# Designing a nanobody against the TropA carrier domain

The target is the carrier domain of 3-methylorcinaldehyde synthase TropA from Talaromyces stipitatus. The site considered here spans helices and adjoining loops, with a mixture of nonpolar, polar and acidic residues.

Target sequence: NPKLDVLPKLITILADLVGLEPEEITINSELADIGVDSLMAMEVVTEIERVFSCSVPLDDVADVTTMSQLVRVVESIV

The binder is a 118-residue nanobody that starts as: QVQLVESGGGLVQPGGSLRLSCAASGFEIDDYLMIWVRQAPGKGPEWIAYIIGDRSRQRDDSTKGRFTISRDNAKNTLYLQMTSLKPEDTALYYCARGSGRGFSKLYRGPGTQVTVSS

Predicted complex (target, then binder):
């Protein structure tokens, strides 16, 4: 199930980049609250493209503020 | 009022070079994430390079080291230096500004056309 694979992989990517344990990030996490600023956001996009072997449209991630929104964008691409 | 105006595009032969400019007004470009994006006919937008603070990155898988982003803060202008141009680089190129928070909405200019054809 592609949806089941997306969330765990995104949690791993984000936890590594922001320096948190995976259990500190949930589907409802606010990305800014866990440390995702503009620079980190581009690092996240870069890692998503590498891990999922995809191209992330920047317009699709505009206005993303939560993990659930990020999951939905990635699910629409993979 | 935030404005971004791209220039420097045009028709160029394969192997040629272009420098694209993005003149910004209404904000200071060194305070924000700045991105070059391209959109080829029939394809979705593809980020090419970004710069924020003293970090920059060019997209290696599609540009293979041929494109370099830079900025001139005194002129409030973003640049994309393009070399060894290929027909697959044909696209509308535009710059965009992030808002400084996460995946905030991008403000973009109208773009400048780059056409690489023999």
């Amino acid at each position: 199930n592609p949806k089941l694979d997306v969330l765990p992989k995104l949690i791993t990517i984000l936890a590594d980049l922001v320096g948190l344990e995976p259990e500190e990030i949930t589907i409802n996490s606010e990305l800014a609250d866990i440390g995702v600023d503009s620079l980190m956001a581009m690092e996240v996009v870069t890692e998503i493209e590498r891990v999922f072997s995809c191209s992330v449209p920047l317009d699709d991630v505009a206005d993303v503020t939560t993990m659930s929104q990020l999951v939905r964008v990635v699910e629409s691409i993979v | 009022q935030v404005q971004l105006v791209e220039s420097g595009g045009g028709l160029v032969q394969p192997g040629g070079s272009l420098r694209l400019s993005c003149a910004a007004s209404g904000f200071e470009i060194d305070d924000y994430l700045m991105i070059w994006v391209r959109q080829a006919p029939g394809k979705g937008p593809e980020w090419i390079a970004y710069i924020i603070g003293d970090r920059s990155r060019q997209r290696d898988d599609s540009t293979k080291g041929r494109f370099t982003i830079s900025r001139d803060n005194a002129k409030n202008t973003l640049y994309l230096q393009m070399t060894s141009l290929k027909p697959e680089d044909t696209a509308l190129y535009y710059c965009a500004r992030g808002s400084g928070r996460g995946f905030s909405k991008l403000y973009r200019g109208p773009g400048t056309q780059v056409t690489v054809s023999s």

All structures and binding effects described here come from computation, and none has been measured in a laboratory. Residues are numbered sequentially along each chain, without an antibody numbering scheme. Mutations are always in the binder, and target residues are marked as such.

Each variant is built on and compared with the baseline, the best design so far. The starting design cannot be placed reliably on the target, so its contacts are unknown.

## G102K/F103I

What happens when CDR3 trades a glycine for lysine and the neighboring phenylalanine for isoleucine?

Result: Predicted binding is reduced. The variant has no dependable pose either, so contacts cannot explain the loss.

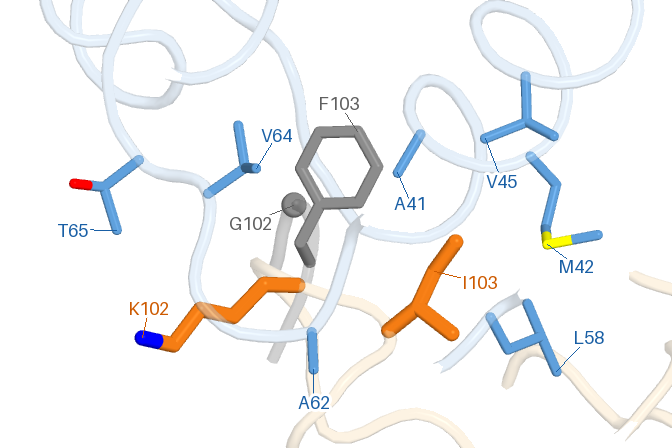
G102K/F103I near target M42, V45 and V64, with the old binder overlaid on the new pose, old side chains in gray, new ones in orange and target residues in blue. Throughout, dashed lines are the polar contacts of just the one model drawn; the description keeps to bonds found in a majority of the models.

## R59E/G102N

How does the binder respond to a charge reversal at CDR2 position 59, paired with asparagine at CDR3 position 102?

Result: The pair is predicted to be harmful. Its placement is uncertain, and either mutation could be responsible.

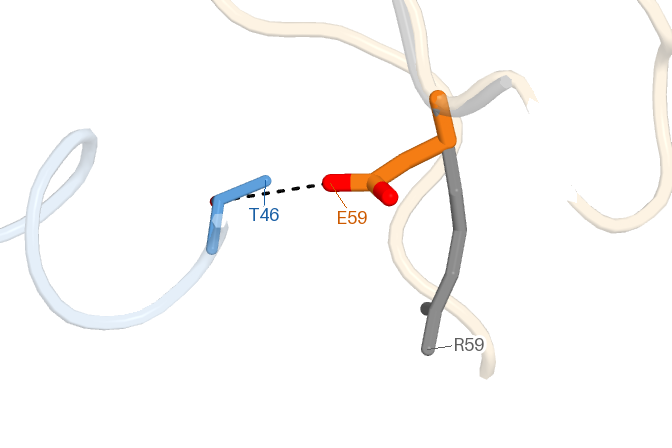
R59E beside target T46, with the old binder overlaid on the new pose.

## G102R/S104K

Do two positive side chains in CDR3 serve better than glycine and serine?

Result: Predicted binding is reduced, with no clear pose. Adding positive charge here is apparently not enough, despite the site's acidic residues.

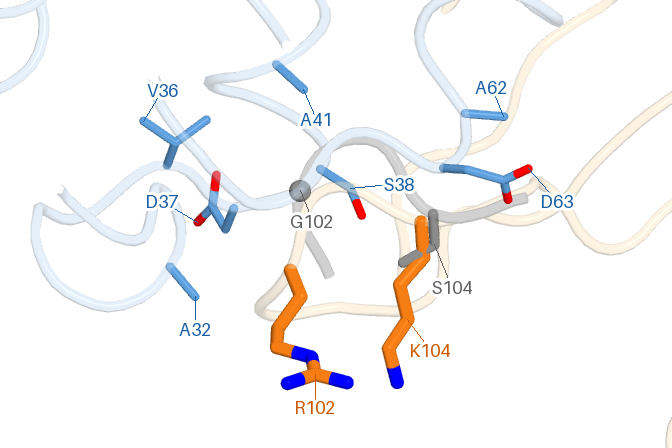
G102R/S104K near target D37, S38 and D63.

## G100D/R101H

What if CDR3 becomes more negative, gaining an aspartate and exchanging arginine for histidine?

Result: The mutations are predicted to be harmless, but bring no clear gain or settled pose. They are not kept.

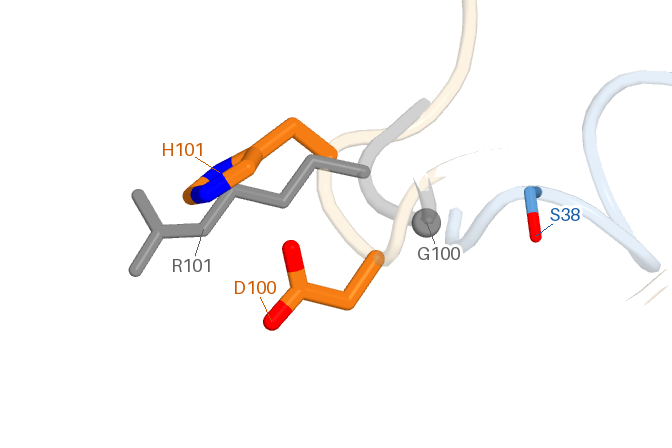
G100D/R101H beside target S38.

## D54K

Does it matter whether CDR2 position 54 is acidic or basic?

Result: Predicted binding is essentially unchanged, and the pose is still unresolved. D54 stays.

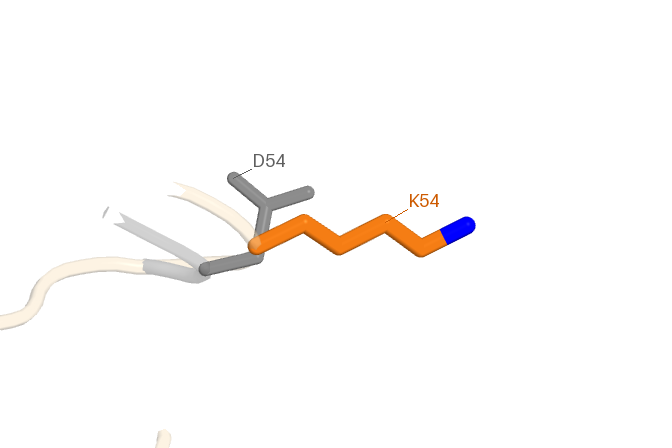
D54K, with no target residue close enough to draw.

## R59Y/F103M

What comes of tyrosine in place of R59 in CDR2, with flexible methionine replacing the F103 ring in CDR3?

Result: This combination is predicted to be harmful. There are no trustworthy contacts to show why.

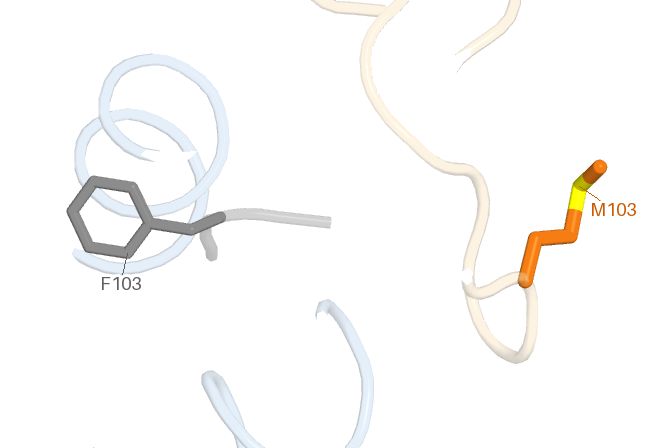
F103M, with the old binder overlaid on the new pose and no target residue near enough to draw.

## I52Y/G100L/G102D/L106I

How does a tyrosine in CDR2 fare when two CDR3 glycines also gain side chains and L106 becomes isoleucine?

Result: Predicted binding is reduced. Losing glycines may restrict the loop's shape, though no reliable pose supports that inference.

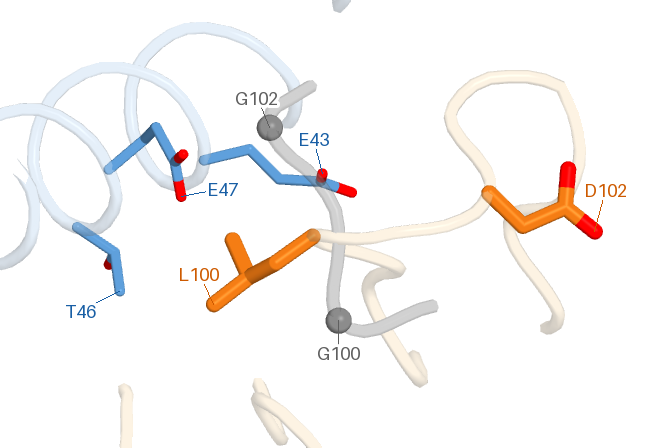
G100L/G102D near target E43, T46 and E47, with the old binder overlaid on the new pose.

## L33N/S99Q/G102D/L106W

What if a CDR1 leucine turns polar while CDR3 takes on glutamine, aspartate and a bulky tryptophan?

Result: Together, these mutations are predicted to be harmful. Both pose and cause are unclear, and the starting design remains the baseline.

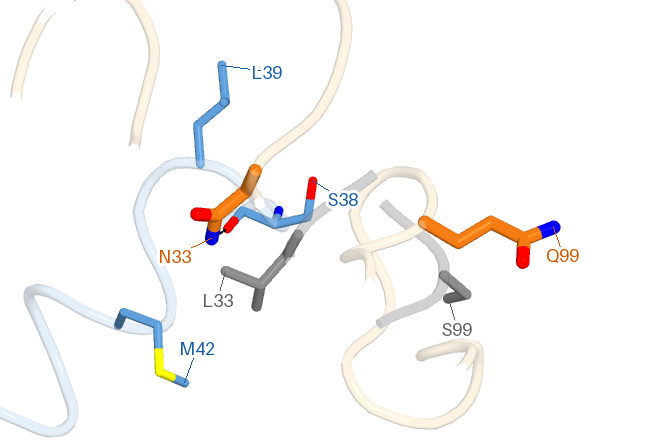
L33N/S99Q near target S38, L39 and M42.

## I52L/S104G

What follows from shifting a side-chain branch at CDR2 position 52 and removing the serine side chain at CDR3 position 104?

Result: Predicted binding is improved, and the binder now adopts a credible pose. L52 rests against target L39, while G104 forms a backbone-to-backbone hydrogen bond with target A62. Leucine may fit its nonpolar neighbor better, and glycine may let the loop approach the target, but their effects cannot be separated. This variant becomes the baseline.

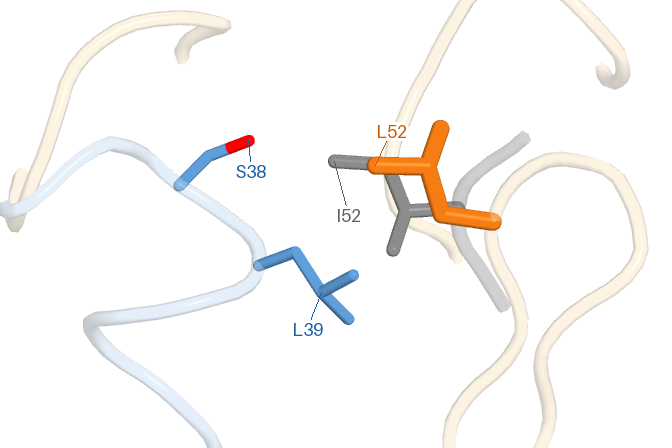
I52L beside target S38 and L39.

## R57L/R101N

In CDR2, R57 forms a salt bridge with target E43 and lies against target T46, while R101 in CDR3 grazes target S38. What if both become neutral?

Result: Predicted binding is reduced, and the pose becomes uncertain. Weaker attraction to an acidic surface may contribute, although this does not show that either arginine is essential.

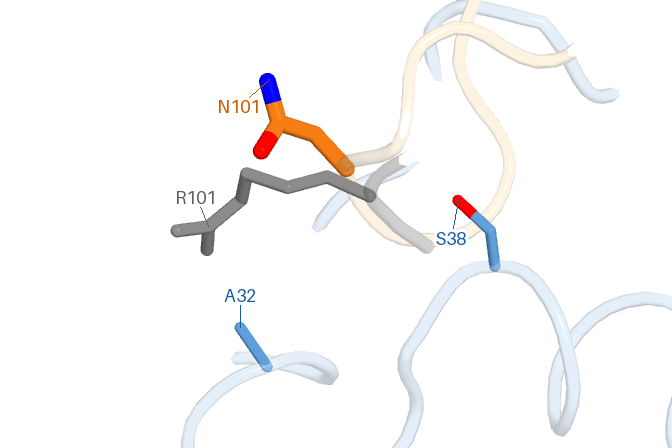
R101N near target A32 and S38.

## I35M/G102I

I35 in CDR1 lightly contacts target M42, and G102 skims target V36, D37, S38 and A41. How do methionine and isoleucine fare in their places?

Result: The pair is predicted to be very harmful, and the binder loses its defined placement. A branched side chain at 102 may crowd a close backbone approach, though I35M could share the blame.

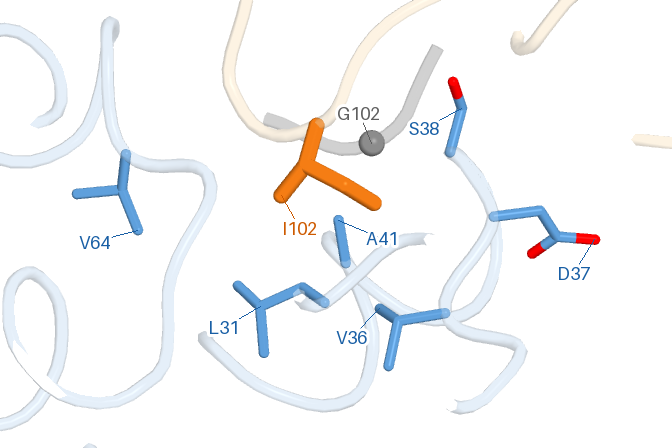
G102I among target V36, D37, S38 and A41.

## L33N/I35L

L33 packs against target S38, L39 and M42, and I35 just reaches that same methionine. What do asparagine and leucine do at these CDR1 positions?

Result: Predicted binding is reduced, with no dependable pose. Polar asparagine is plausibly a poorer cover for target L39 and M42, but its effect is not isolated.

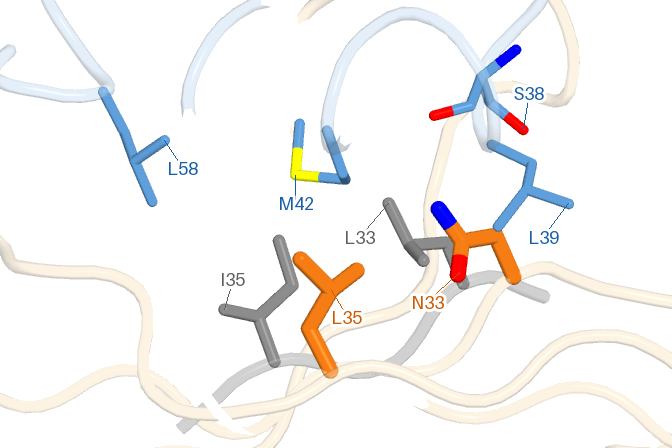
L33N/I35L near target L39, M42 and L58.

## E28T/Y50F

E28 in CDR1 has no lasting target contact, whereas Y50 in CDR2 lies against target L39 and M42 and hydrogen-bonds to target E43. What if the first loses its charge and the second its hydroxyl?

Result: The mutations are predicted to be helpful, and both enter the baseline. F50 keeps the packing without the hydrogen bond, which suggests that the ring matters more than the hydroxyl. T28 makes no steady contact, but removing a negative charge could ease repulsion from the acidic target.

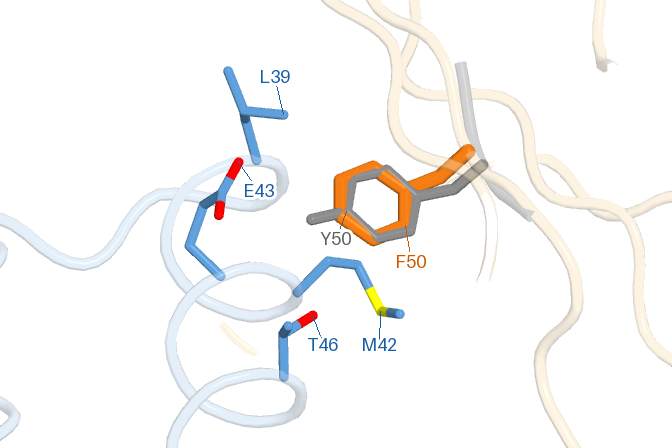
Y50F beside target L39, M42 and E43.

## R57T/R59K

R57 pairs with target E43 and contacts target T46, while R59 forms a salt bridge with target E49. How do threonine and lysine compare?

Result: Predicted binding is reduced. K59 preserves the bridge to target E49, but T57 has no stable partner. The cost may lie in the lost R57 contacts, lysine's different geometry, or both.

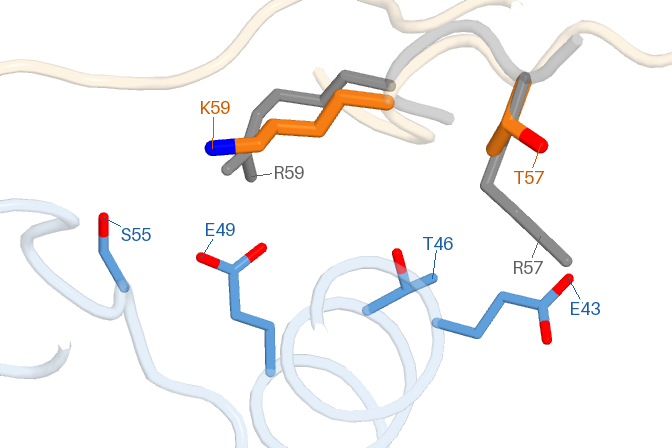
R57T/R59K near target E43, T46 and E49.

## L52K/R55Y/R57G/R101Y

L52 and R55 in CDR2 both lean on target L39, R57 engages target E43 and T46, and R101 brushes target A32, D37 and S38. What happens when all four change?

Result: Predicted binding is about unchanged, so the baseline stays. K52 and Y55 retain contact with target L39, K52 adds a hydrogen bond to target S38, and Y101 grazes target D37 and S38. G57 loses the arginine's contacts, while framework W47 gains packing against target V45, E49 and L58. These gains may offset the loss.

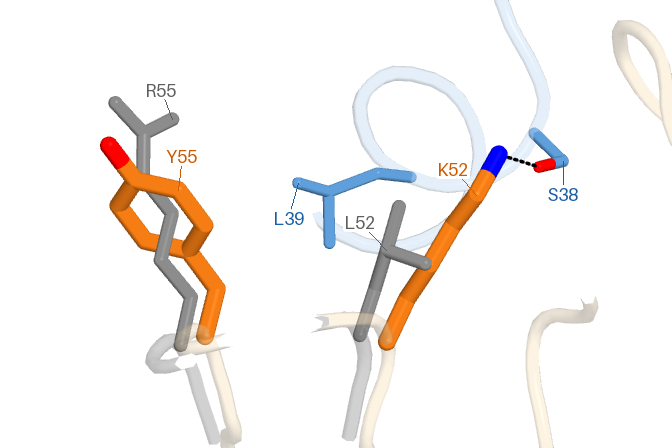
L52K/R55Y beside target S38 and L39.

## F103M

The F103 ring sits among target L31, A41, V44, V45, V61 and V64. How does methionine suit this nonpolar pocket?

Result: On its own, F103M is predicted to be harmful. Methionine loses contact with target V45 while keeping the others. A broad, rigid ring probably fills the pocket better than a slender, flexible chain.

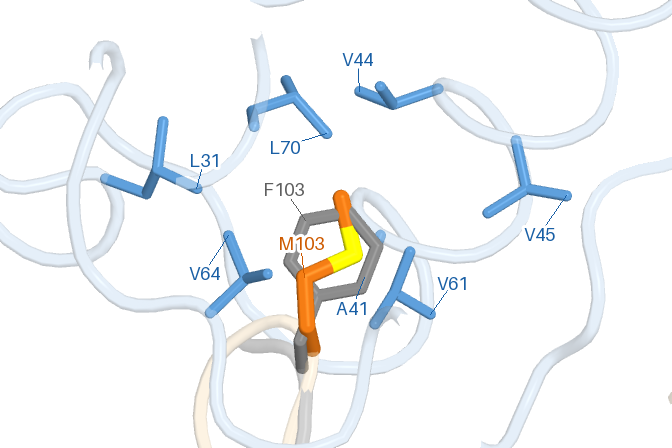
F103M among target L31, A41, V44, V45, V61 and V64.

## G98L

G98, near the start of CDR3, has no persistent contact with the target. What does a leucine do here?

Result: Predicted binding is improved, and G98L joins the baseline. L98 itself only brushes target S38 and M42. Elsewhere, I35 gains packing against target L58, and framework P45 makes a backbone hydrogen bond to target S55 and rests on target P57. The bond between G104 and target A62 disappears. Leucine may therefore act mostly by changing how the binder sits.

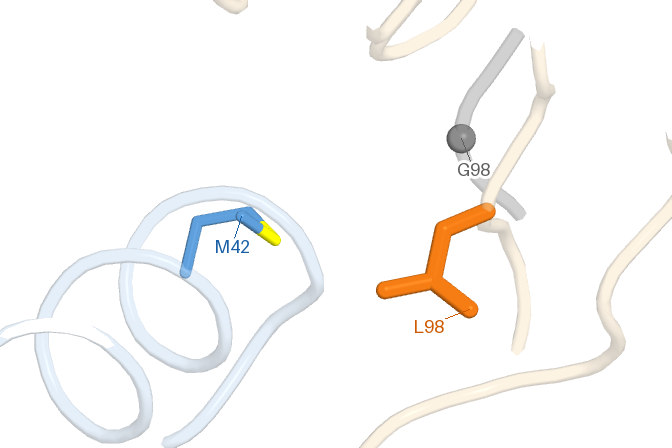
G98L beside target M42.

## Y32D/M34S/F50Y/S99Y

Y32 and M34 in CDR1 and S99 in CDR3 lack steady target contacts, while F50 lies against target L39 and M42. What if the first three change and position 50 returns to tyrosine?

Result: The set is predicted to be helpful and becomes the baseline. D32 grazes target L39, Y99 grazes target S38, Y50 packs against target M42, and S34 has no stable partner.

Elsewhere, L98 now meets target A62, and the backbones of G100 and G102 hydrogen-bond to target S38. L33 gives up its packing with target S38 and L39, and P45 loses its bond to target S55. A better seated CDR3 may explain the gain, but no single mutation can be credited.

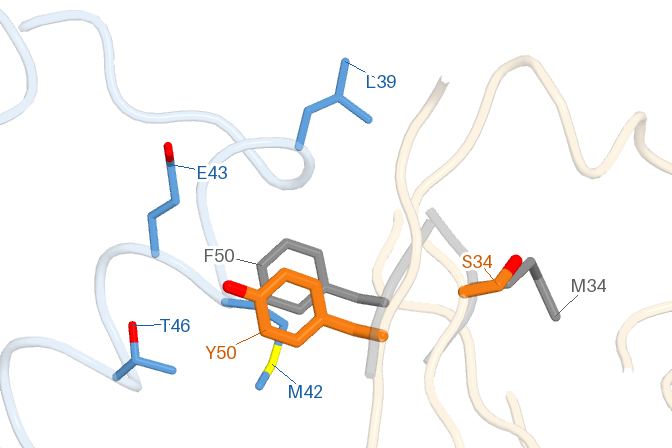
M34S/F50Y with target L39, M42, E43 and T46.

## R57G/G102A

R57 now only skims target T46, and G102 makes a backbone-to-backbone hydrogen bond with target S38. What comes of removing the arginine side chain and adding a methyl group at 102?

Result: Predicted binding is greatly reduced, and the baseline stays. A102 keeps the hydrogen bond and contacts target L31, while G57 has no steady contact. L33 regains target S38 and L39, and W47 picks up target V45. However, I35 loses target M42, L98 loses target A62, and G100 loses its bond to target S38.

Because R57G was tolerated in another combination, suspicion falls on alanine displacing the loop, though neither mutation is tested alone.

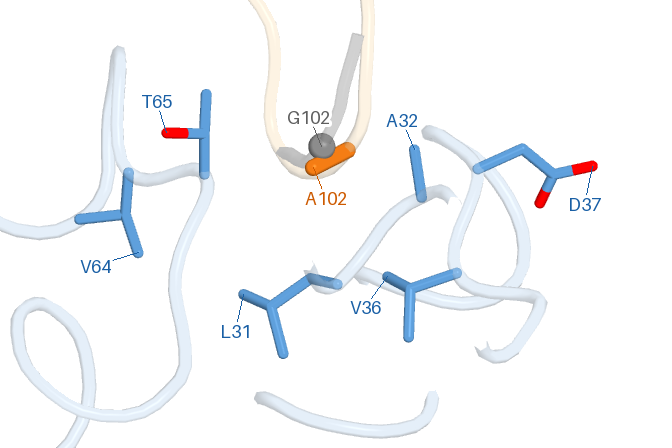
G102A near target L31, V36, D37 and V64.

## The resulting design

The best design overall carries E28T/Y32D/M34S/I52L/G98L/S99Y/S104G, with position 50 back at its original tyrosine. Its predicted binding is greatly improved over the start, and its interface is modelled with confidence.

Final sequence: QVQLVESGGGLVQPGGSLRLSCAASGFTIDDDLSIWVRQAPGKGPEWIAYILGDRSRQRDDSTKGRFTISRDNAKNTLYLQMTSLKPEDTALYYCARLYGRGFGKLYRGPGTQVTVSS

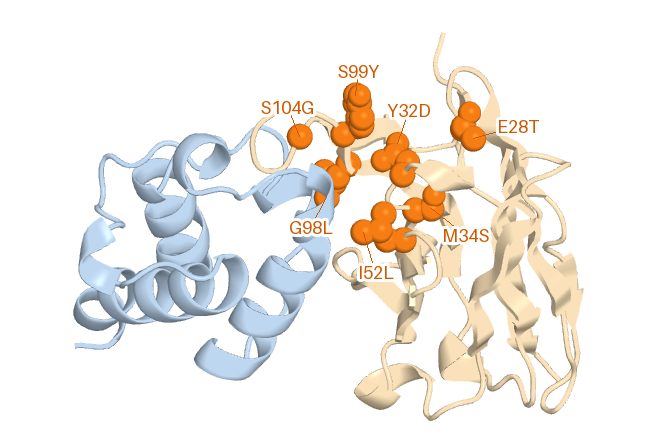
The whole final complex, with the target in pale blue, the binder in pale orange and side chains that differ from the start as orange spheres.

## What does this target want from a binder?

The predictions favor an aromatic anchor on a closely fitting CDR3. F103 occupies the pocket formed by target L31, A41, V44, V61, V64 and L70, and its backbone bonds to that of target V64. Around it, glycines supply backbone hydrogen bonds: G100 and G102 to target S38, and G104 to target D63.

Nonpolar and aromatic side chains are favored over the adjoining surface. L33, I35, W47 and Y50 surround target M42, and L52 covers target L39. I35 and L106 meet target L58, while L98, predicted to be helpful on its own, rests on target A62. Positive side chains complement the acidic residues, with R59 pairing with target E49 and K105 with target D63. W47 also hydrogen-bonds to target E49.

The predictions argue against methionine at 103 and against side chains at 102. Every variant that replaces G102 has reduced predicted binding, although each carries other mutations too. With the same caution, they favor keeping L33, I35 and R59.